An arginine on a strand of the target, Ribonuclease VapC from the TACK group, meets the starting binder in two ways: it pairs with an aspartate and lies against a phenylalanine. The binder is a 94-residue minibinder that reaches the target through a long loop and two helices. All structures and binding effects here are computed, and none is measured.

Target sequence: MPVRRESTIFVDTSAFYALEVESDVNHEAAREFLKELREGRYGTLLTTDYVLDETLTPLRLRYGVRAALEFLEKLRESASIRVVWVDEVVFEKALEYFERDEGRRWSFTDCTSFAVMELLGVEHAFAFDEDFERAGFARHP

Starting binder: QIASSDSEDSIAGLNNEGGRKPLLTRAELDRLFRAEAIEHSYDQIPVALEKVGEAVERYEEAPDAGSEKTLRELDRAIRSYKLAILFYSRLLNQ

Modelled complex:
């Protein structure tokens, strides 16, 4: 039997924040799911610069710039995390999600995440935001 | 306090879990990711074109009261088709 192809999971702001902030209500659930990621169950990790923007800002504001930069350093040192830039094509695709009635609560950052996931064929998201399910993706945990 | 307690409990822990050299280098993983992205984006072009055809049918069948909505949906389908092509083209040029 052929070896399974490499897969990818998208990581949302809510997941990054839950892992970094011990007092976050989802911290324990995020830690448990991290065990599955470490086992390679979902392959490599994918995120965007917009998600990093959305993560870094509250980390800086609530915990100081050093905490935010330490998060970024850890992310950049990971071999299994890829950051996709939101370019003009992704931006325009995100507008398609942004215009939908069912997405009227979706932030533009969420729409860029949905756009990247669609354009790259990524079905799974590590997120605590149920809007990923509403957009048609498989949300984990 | 925010400080992650240990590398095992953070994104950095993903690196520590594989503390040995991974089977593939970052460059090899990037090449595989890019190859799969190119294949997926190419395969989505005809899917997007089929959706344009479906939107044309809905527009042609719409009663007068619904025609503005179906026209906007058709325009959106056409834009989505163009974006599928552009995304594929950009992947090829990376």
């Amino acid at each position: 039997m052929p070896v399974r192809r490499e897969s990818t999971i998208f990581v949302d702001t809510s997941a990054f924040y839950a892992l970094e902030v011990e007092s976050d209500v989802n911290h324990e659930a995020a830690r448990e799911f991290l065990k599955e990621l470490r086992e390679g169950r979902y392959g490599t990790l994918l995120t965007t610069d917009y998600v990093l923007d959305e993560t870094l800002t509250p980390l800086r504001l609530r915990y100081g710039v050093r905490a935010a930069l330490e998060f970024l350093e850890k992310l950049r040192e990971s071999a299994s995390i890829r950051v996709v830039w939101v370019d003009e094509v992704v931006f325009e695709k995100a507008l398609e999600y942004f215009e939908r009635d069912e997405g009227r609560r979706w932030s533009f950052t969420d729409c860029t995440s949905f756009a990247v996931m669609e354009l790259l064929g990524v079905e799974h998201a590590f997120a605590f935001d149920e809007d990923f399910e509403r957009a048609g993706f498989a949300r984990h945990p | 306090q925010i400080a992650s307690s240990d590398s095992e409990d953070s994104i950095a822990g993903l690196n520590n879990e594989g503390g040995r050299k991974p089977l593939l280098t970052r460059a090899e993983l990037d090449r595989l990711f890019r190859a799969e992205a190119i294949e997926h984006s190419y395969d989505q072009i005809p899917v997007a074109l089929e959706k344009v055809g479906e939107a044309v049918e809905r527009y042609e069948e719409a009663p007068d009261a619904g025609s503005e909505k179906t026209l906007r949906e058709l325009d959106r389908a056409i834009r989505s088709y163009k974006l599928a092509i552009l995304f594929y083209s950009r992947l090829l040029n990376q």

Each variant mutates the parent, meaning the best binder so far.

Problem: What verdict would you give F33L, in helix 1, for binding the target?

Solution: Unfavourable; predicted binding falls sharply. Binder F33 rests against target L46, R82 and L120, whereas the leucine variant cannot be placed reliably. Leucine keeps the hydrophobicity but probably covers this patch less well than the ring. F33 stays.

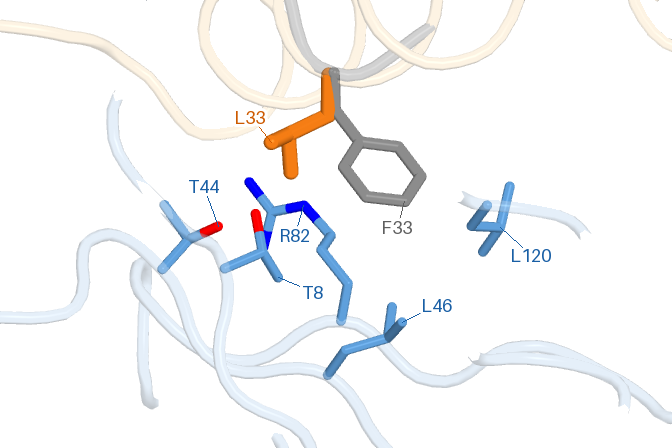
F33L near target L46, R82 and L120, with the old side chain gray, the new one orange and target residues blue. Dashes in these pictures mark polar contacts in a single prediction; the text goes by what most predictions agree on, which may be fewer bonds.

Problem: If we introduce I11L in the loop, should we expect the binder to improve?

Solution: No, expect no meaningful change. Both isomers nestle against target F16, L19 and I81, suggesting that this hydrophobic patch is indifferent to where the side chain branches. The parent stands.

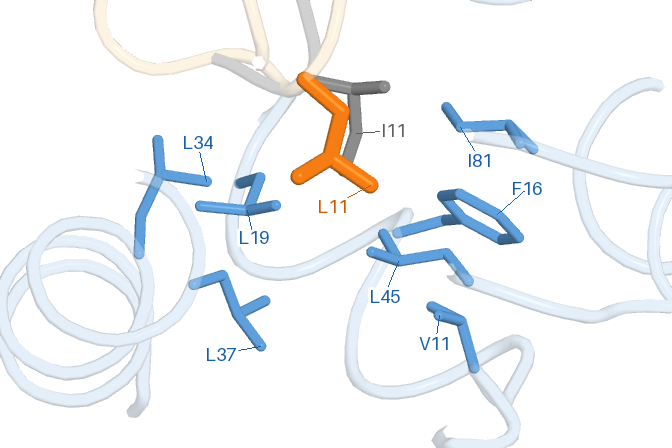
I11L among target F16, L19 and I81.

Problem: Should L83Q, in helix 2, go into the affinity-maturation round?

Solution: No; it is predicted to undermine binding badly. Binder L83 lies across target V89, E92 and K93, while glutamine reaches only E92. Charged residues have nonpolar stems, which may explain why leucine suits this surface better than an amide.

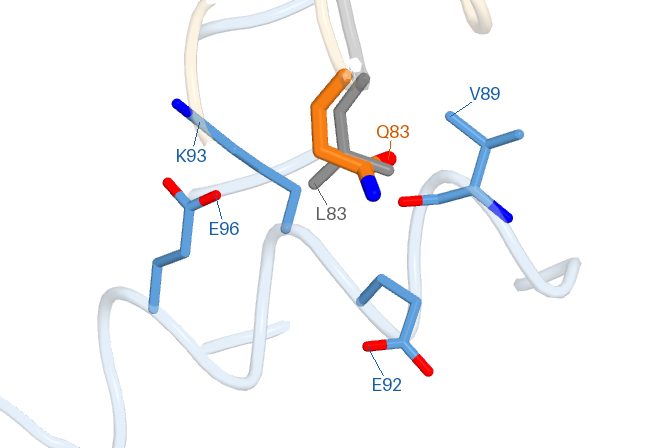
L83Q beside target V89, E92 and K93.

Problem: Does E39D, in helix 1, give better affinity than the parent has?

Solution: No, far poorer predicted affinity, so E39 stays. It has no consistent target partner, yet shortening it by one methylene leaves the binder without a dependable docked position. The contacts do not explain this.

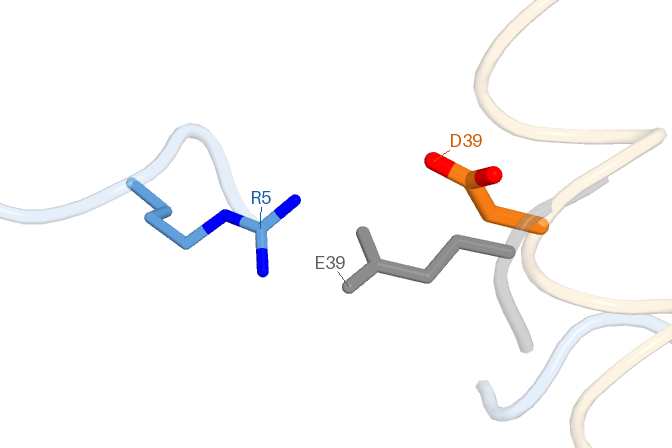
E39D near target R5, with the variant laid onto the parent's pose.

Problem: What verdict would you give L32Q, in helix 1?

Solution: Favourable; predicted binding goes up, and this variant becomes the parent. Neither side chain steadily touches the target, although binder E36 gains a hydrogen bond to target S7. Any benefit is probably indirect, perhaps through a small shift in how the helix sits.

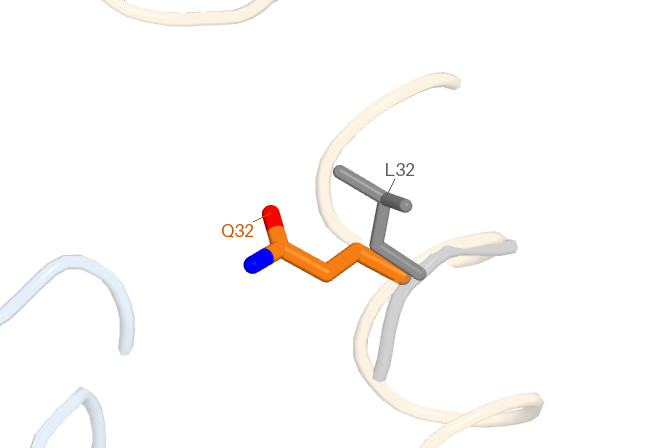
L32Q, with no target residue close enough to draw.

Problem: If we introduce I11L into this new parent, should we expect improvement?

Solution: No, expect much the same binding. Leucine keeps target F16 and exchanges I81 for L19 and F71. Nearby, binder D9 settles against target R31, while binder S7 and L14 lose contacts with target R38 and L37, respectively. The loop seems to rearrange without net benefit, and I11 stays.

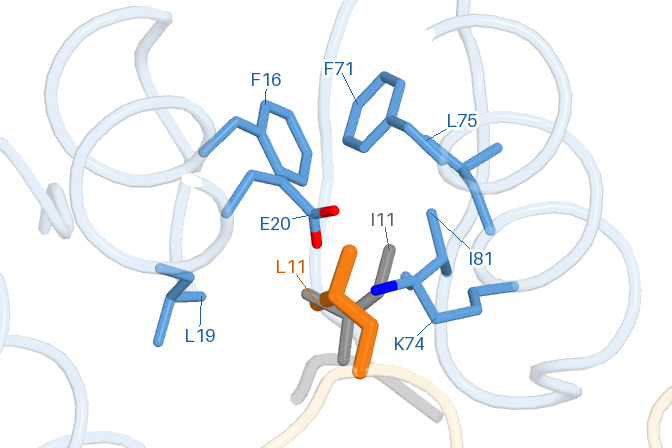
I11L with target F16, L19, F71 and I81.

Problem: Should F33E go into the affinity-maturation round?

Solution: No; it severely undermines modelled binding. Of the ring's target partners T44, L46, R82 and L120, glutamate retains only T44. Binder R26 and L29 also let go of target S78 and A79. Even beside a positive arginine, an acid apparently cannot replace a broad nonpolar face.

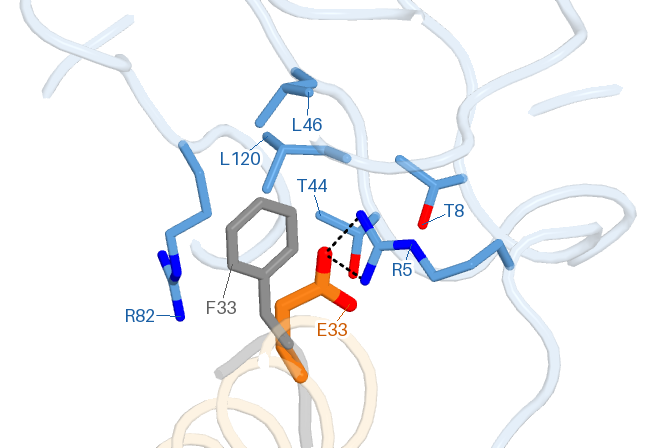
F33E against target T44, L46, R82 and L120.

Problem: Does E8D, in the loop, give better affinity than the parent has?

Solution: No, about equal predicted affinity, so E8 stays. Glutamate only grazes target L34 and R38. Aspartate hydrogen-bonds to that arginine through its backbone, which needs no particular side chain. Binder R90 also gains a salt bridge to target E88, without evident payoff.

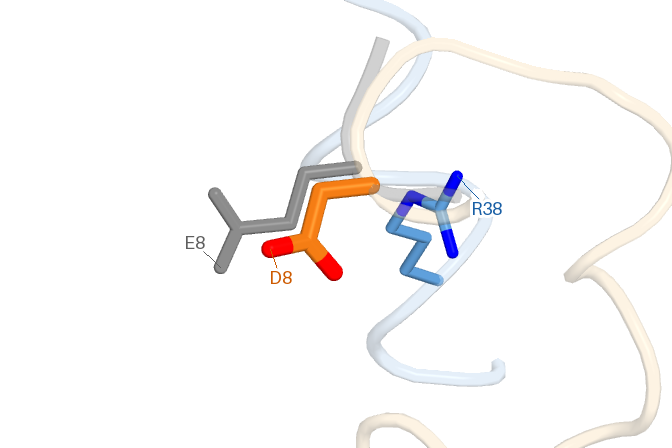
E8D beside target R38.

Problem: What verdict would you give R79Y, in helix 2?

Solution: Neutral; predicted binding is flat. Arginine skims target E96 and E99, whereas tyrosine leans on target E92 and hydrogen-bonds to it. These contacts may merely compensate for removing a positive charge near an acidic surface. The parent stands.

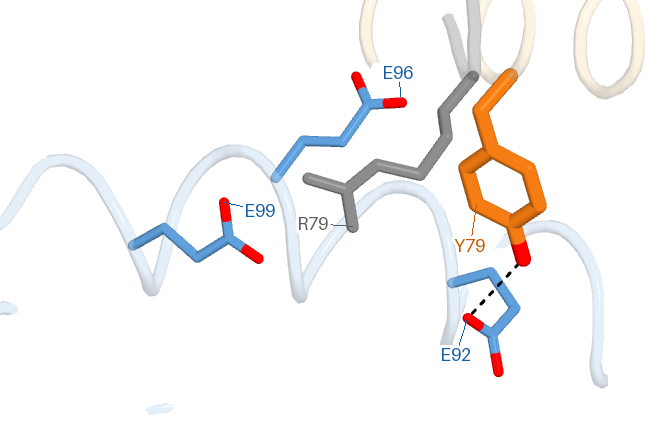
R79Y facing target E92, E96 and E99.

Problem: If we introduce A37L in helix 1, should we expect the binder to improve?

Solution: Yes, improvement is expected, and A37L is carried forward. Alanine scarcely reaches target L120, while leucine presses against it, plausibly filling a hydrophobic gap. Binder L14, P22 and Q44 gain contacts with target S80, A79 and L119, respectively. Some are given up too: binder F33 leaves target T44 and L120, and binder R26 leaves target A79.

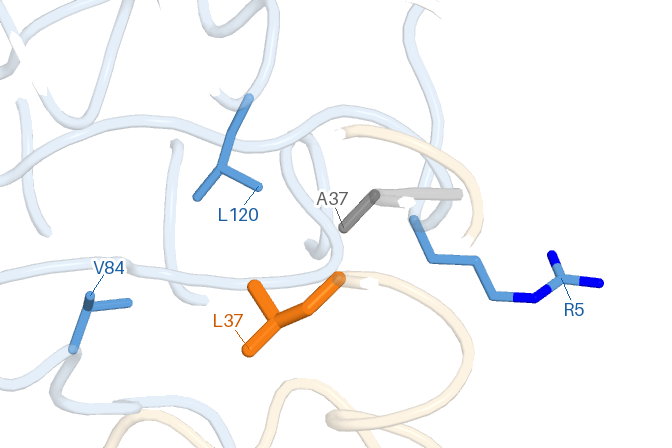
A37L near target R5, V84 and L120.

Problem: Should the loop mutations S4H+D9E+L14M go into the affinity-maturation round?

Solution: Optional; predicted binding is unaffected, and the parent stands. Histidine loses serine's faint touch on target E22, and glutamate preserves the salt bridge to target R31. Methionine keeps target L37, trades L34 and L45 for R38, and moves its backbone hydrogen bond from target S80 to S78. Individual gains and losses could be cancelling.

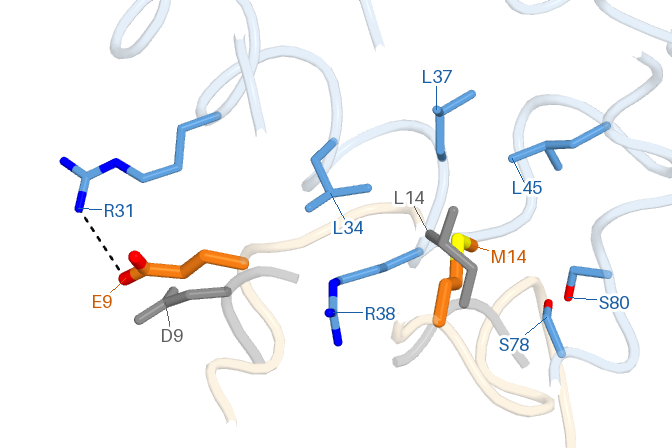
D9E+L14M with target R31, L37, R38, S78 and S80.

Problem: Does A3L+E8A+R90K, spanning the loop and helix 2, give better affinity than the parent has?

Solution: No, computed affinity is about equal, and none is kept. Binder L3 loses alanine's backbone pairing with target E20, while binder A8 bonds through its backbone to target R38. Lysine preserves the salt bridges to target D87 and E88 but not the contact with V89, suggesting that either positive side chain can serve these acids.

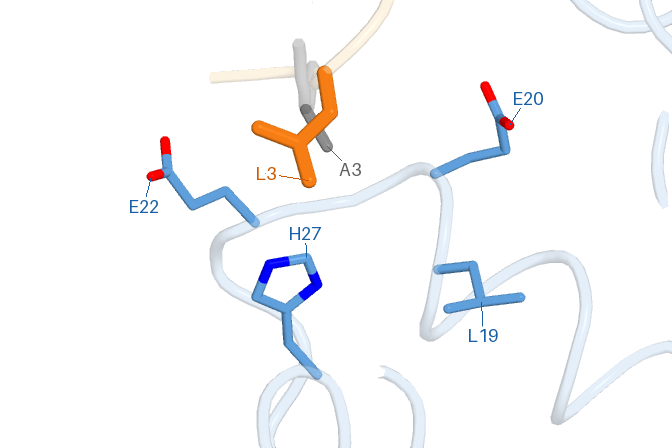
A3L near target L19, E20, E22 and H27.

Problem: What verdict would you give L14Q+P22L+H40R, spanning the loop and helix 1?

Solution: Favourable; predicted binding rises, and all three pass into the parent. Arginine keeps histidine's contact with target L120 and adds hydrogen bonds to the backbone of L120 and G121. Glutamine leaves target L34, L37 and L45 for R38, its backbone bond moving from target S80 to S78. Binder L22 loses proline's contact with target A79. This variant alone cannot apportion the credit.

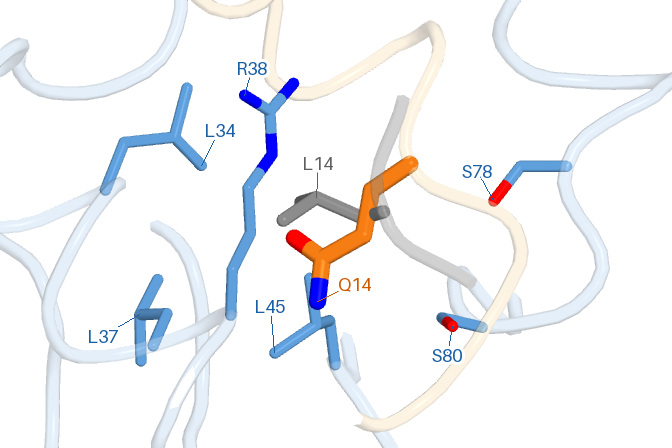
L14Q among target L34, L37, R38, L45, S78 and S80.

Problem: If we introduce E36Q in helix 1, should we expect improvement?

Solution: No, expect no real difference. Glutamate hydrogen-bonds to target T8 and T44, and glutamine turns to the backbone of target E6. Binder R40 gains contacts with target E6 and T8, and binder D43 pairs with target R5. One polar network seems as good as the other, and E36 stays.

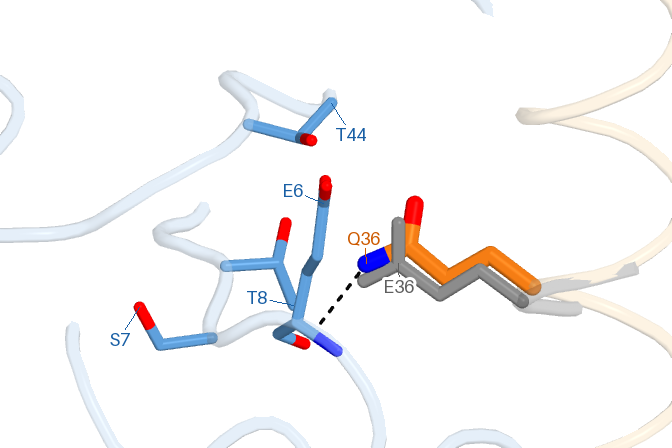
E36Q near target E6, S7, T8 and T44.

Problem: Should R79E go into the affinity-maturation round?

Solution: Optional; modelled binding hardly moves, and the parent stands. Reversing the charge removes this parent's salt bridge to target E99, leaving a glancing contact with target E96. Together with R79Y, this suggests that the bridge contributes little, as is common where water competes for charges.

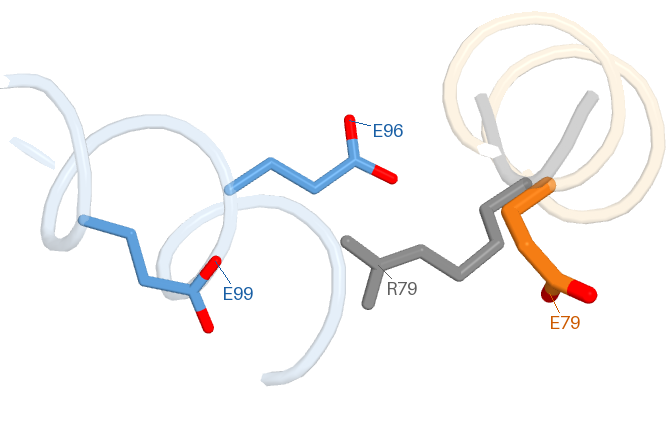
R79E facing target E96 and E99.

Problem: Does I11W give better affinity than the parent has?

Solution: No, about equal predicted affinity, so I11 stays. Tryptophan retains target F16, L19, L34, L45 and F126, swapping V11 for I81. Binder S5 and A12 lose target K74, and binder R26 loses its bond to target E77. The patch apparently accepts a bulky ring without rewarding it.

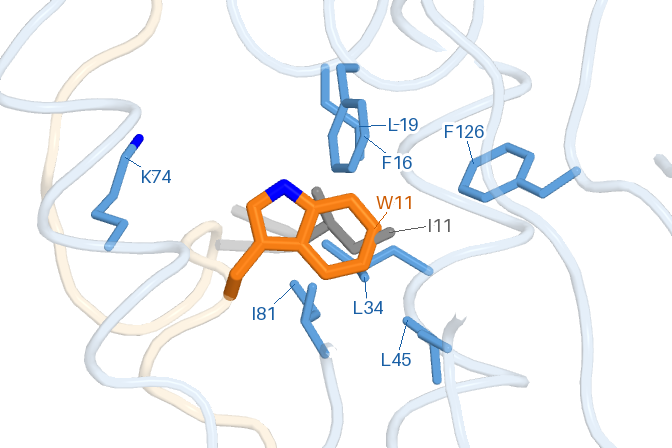
I11W among target F16, L19, L34, L45, I81 and F126.

Problem: What verdict would you give R40H?

Solution: Unfavourable; predicted binding goes down, and R40 stays. Histidine still touches target L120 but loses the hydrogen bonds to the backbone of L120 and G121, and binder S5 slips off target K74. This reversal isolates position 40 and suggests that arginine's long reach to backbone carbonyls contributes to the earlier gain.

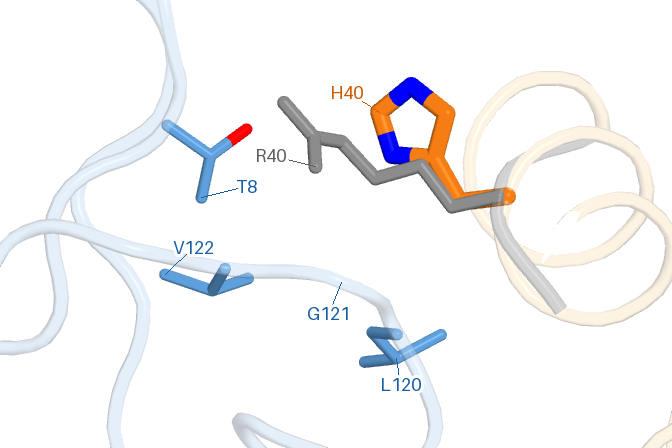
R40H beside target T8, L120, G121 and V122.

Problem: If we introduce Q14R+S80T+A84E in the loop and helix 2, should we expect improvement?

Solution: No, expect a decline; the parent stands. Arginine loses glutamine's contacts with target R38 and S78, perhaps through repulsion by the former. Threonine keeps serine's hydrogen bond to target K93 but drops E96. Glutamate sits closer against target L119 than alanine does, while binder Q44 loses that contact. No single mutation can be blamed.

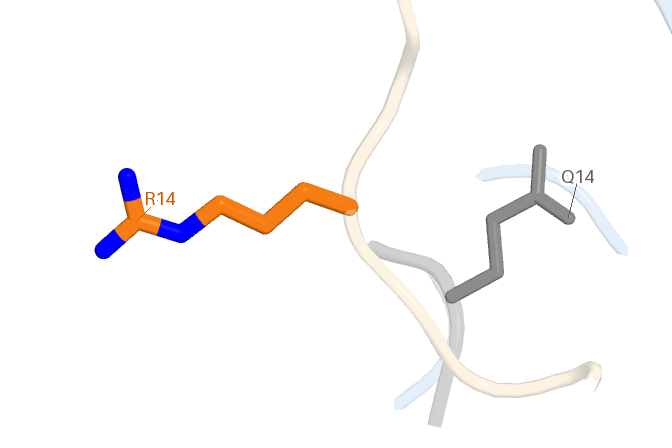
Q14R, with the parent laid onto the variant's pose and no target residue close enough to draw.

The best design carries L14Q+P22L+L32Q+A37L+H40R. It is predicted to bind far better than the start, with a confidently modelled interface.

Final binder: QIASSDSEDSIAGQNNEGGRKLLLTRAELDRQFRAELIERSYDQIPVALEKVGEAVERYEEAPDAGSEKTLRELDRAIRSYKLAILFYSRLLNQ

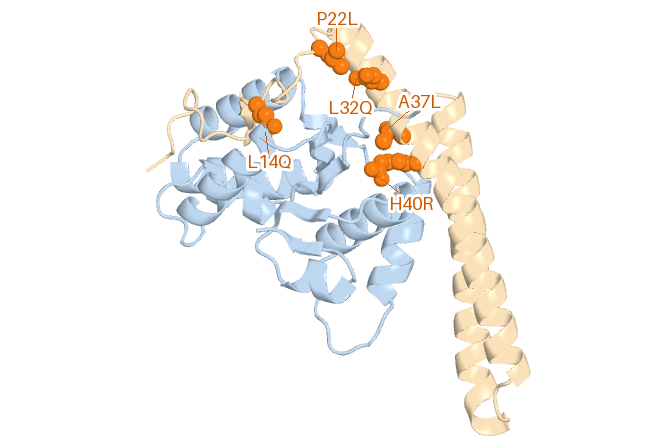
The final complex, with the target pale blue, the binder pale orange and side chains that differ from the start as orange spheres.

For this target, the predictions favor hydrophobic anchors on both binder helices: an aromatic F33 against target L46 and R82, leucine at 37 against target L120, and leucine at 83 across target V89, E92 and K93. They also favor arginine at binder position 40, reaching the backbone of target L120 and G121. Glutamine at 32 and glutamate at 39 are preferred in the binder, for reasons that direct contacts do not reveal. Binder F87 on target L119 and L120, and binder D30 paired with target R82, belong to the modelled interface but remain untested.

Elsewhere the binder has more freedom. Position 11 accepts isoleucine, leucine or tryptophan, position 36 an acid or its amide, and position 79 either charge. The predictions weigh against shrinking or charging F33, making L83 polar, shortening E39, returning R40 to histidine, or combining Q14R+S80T+A84E.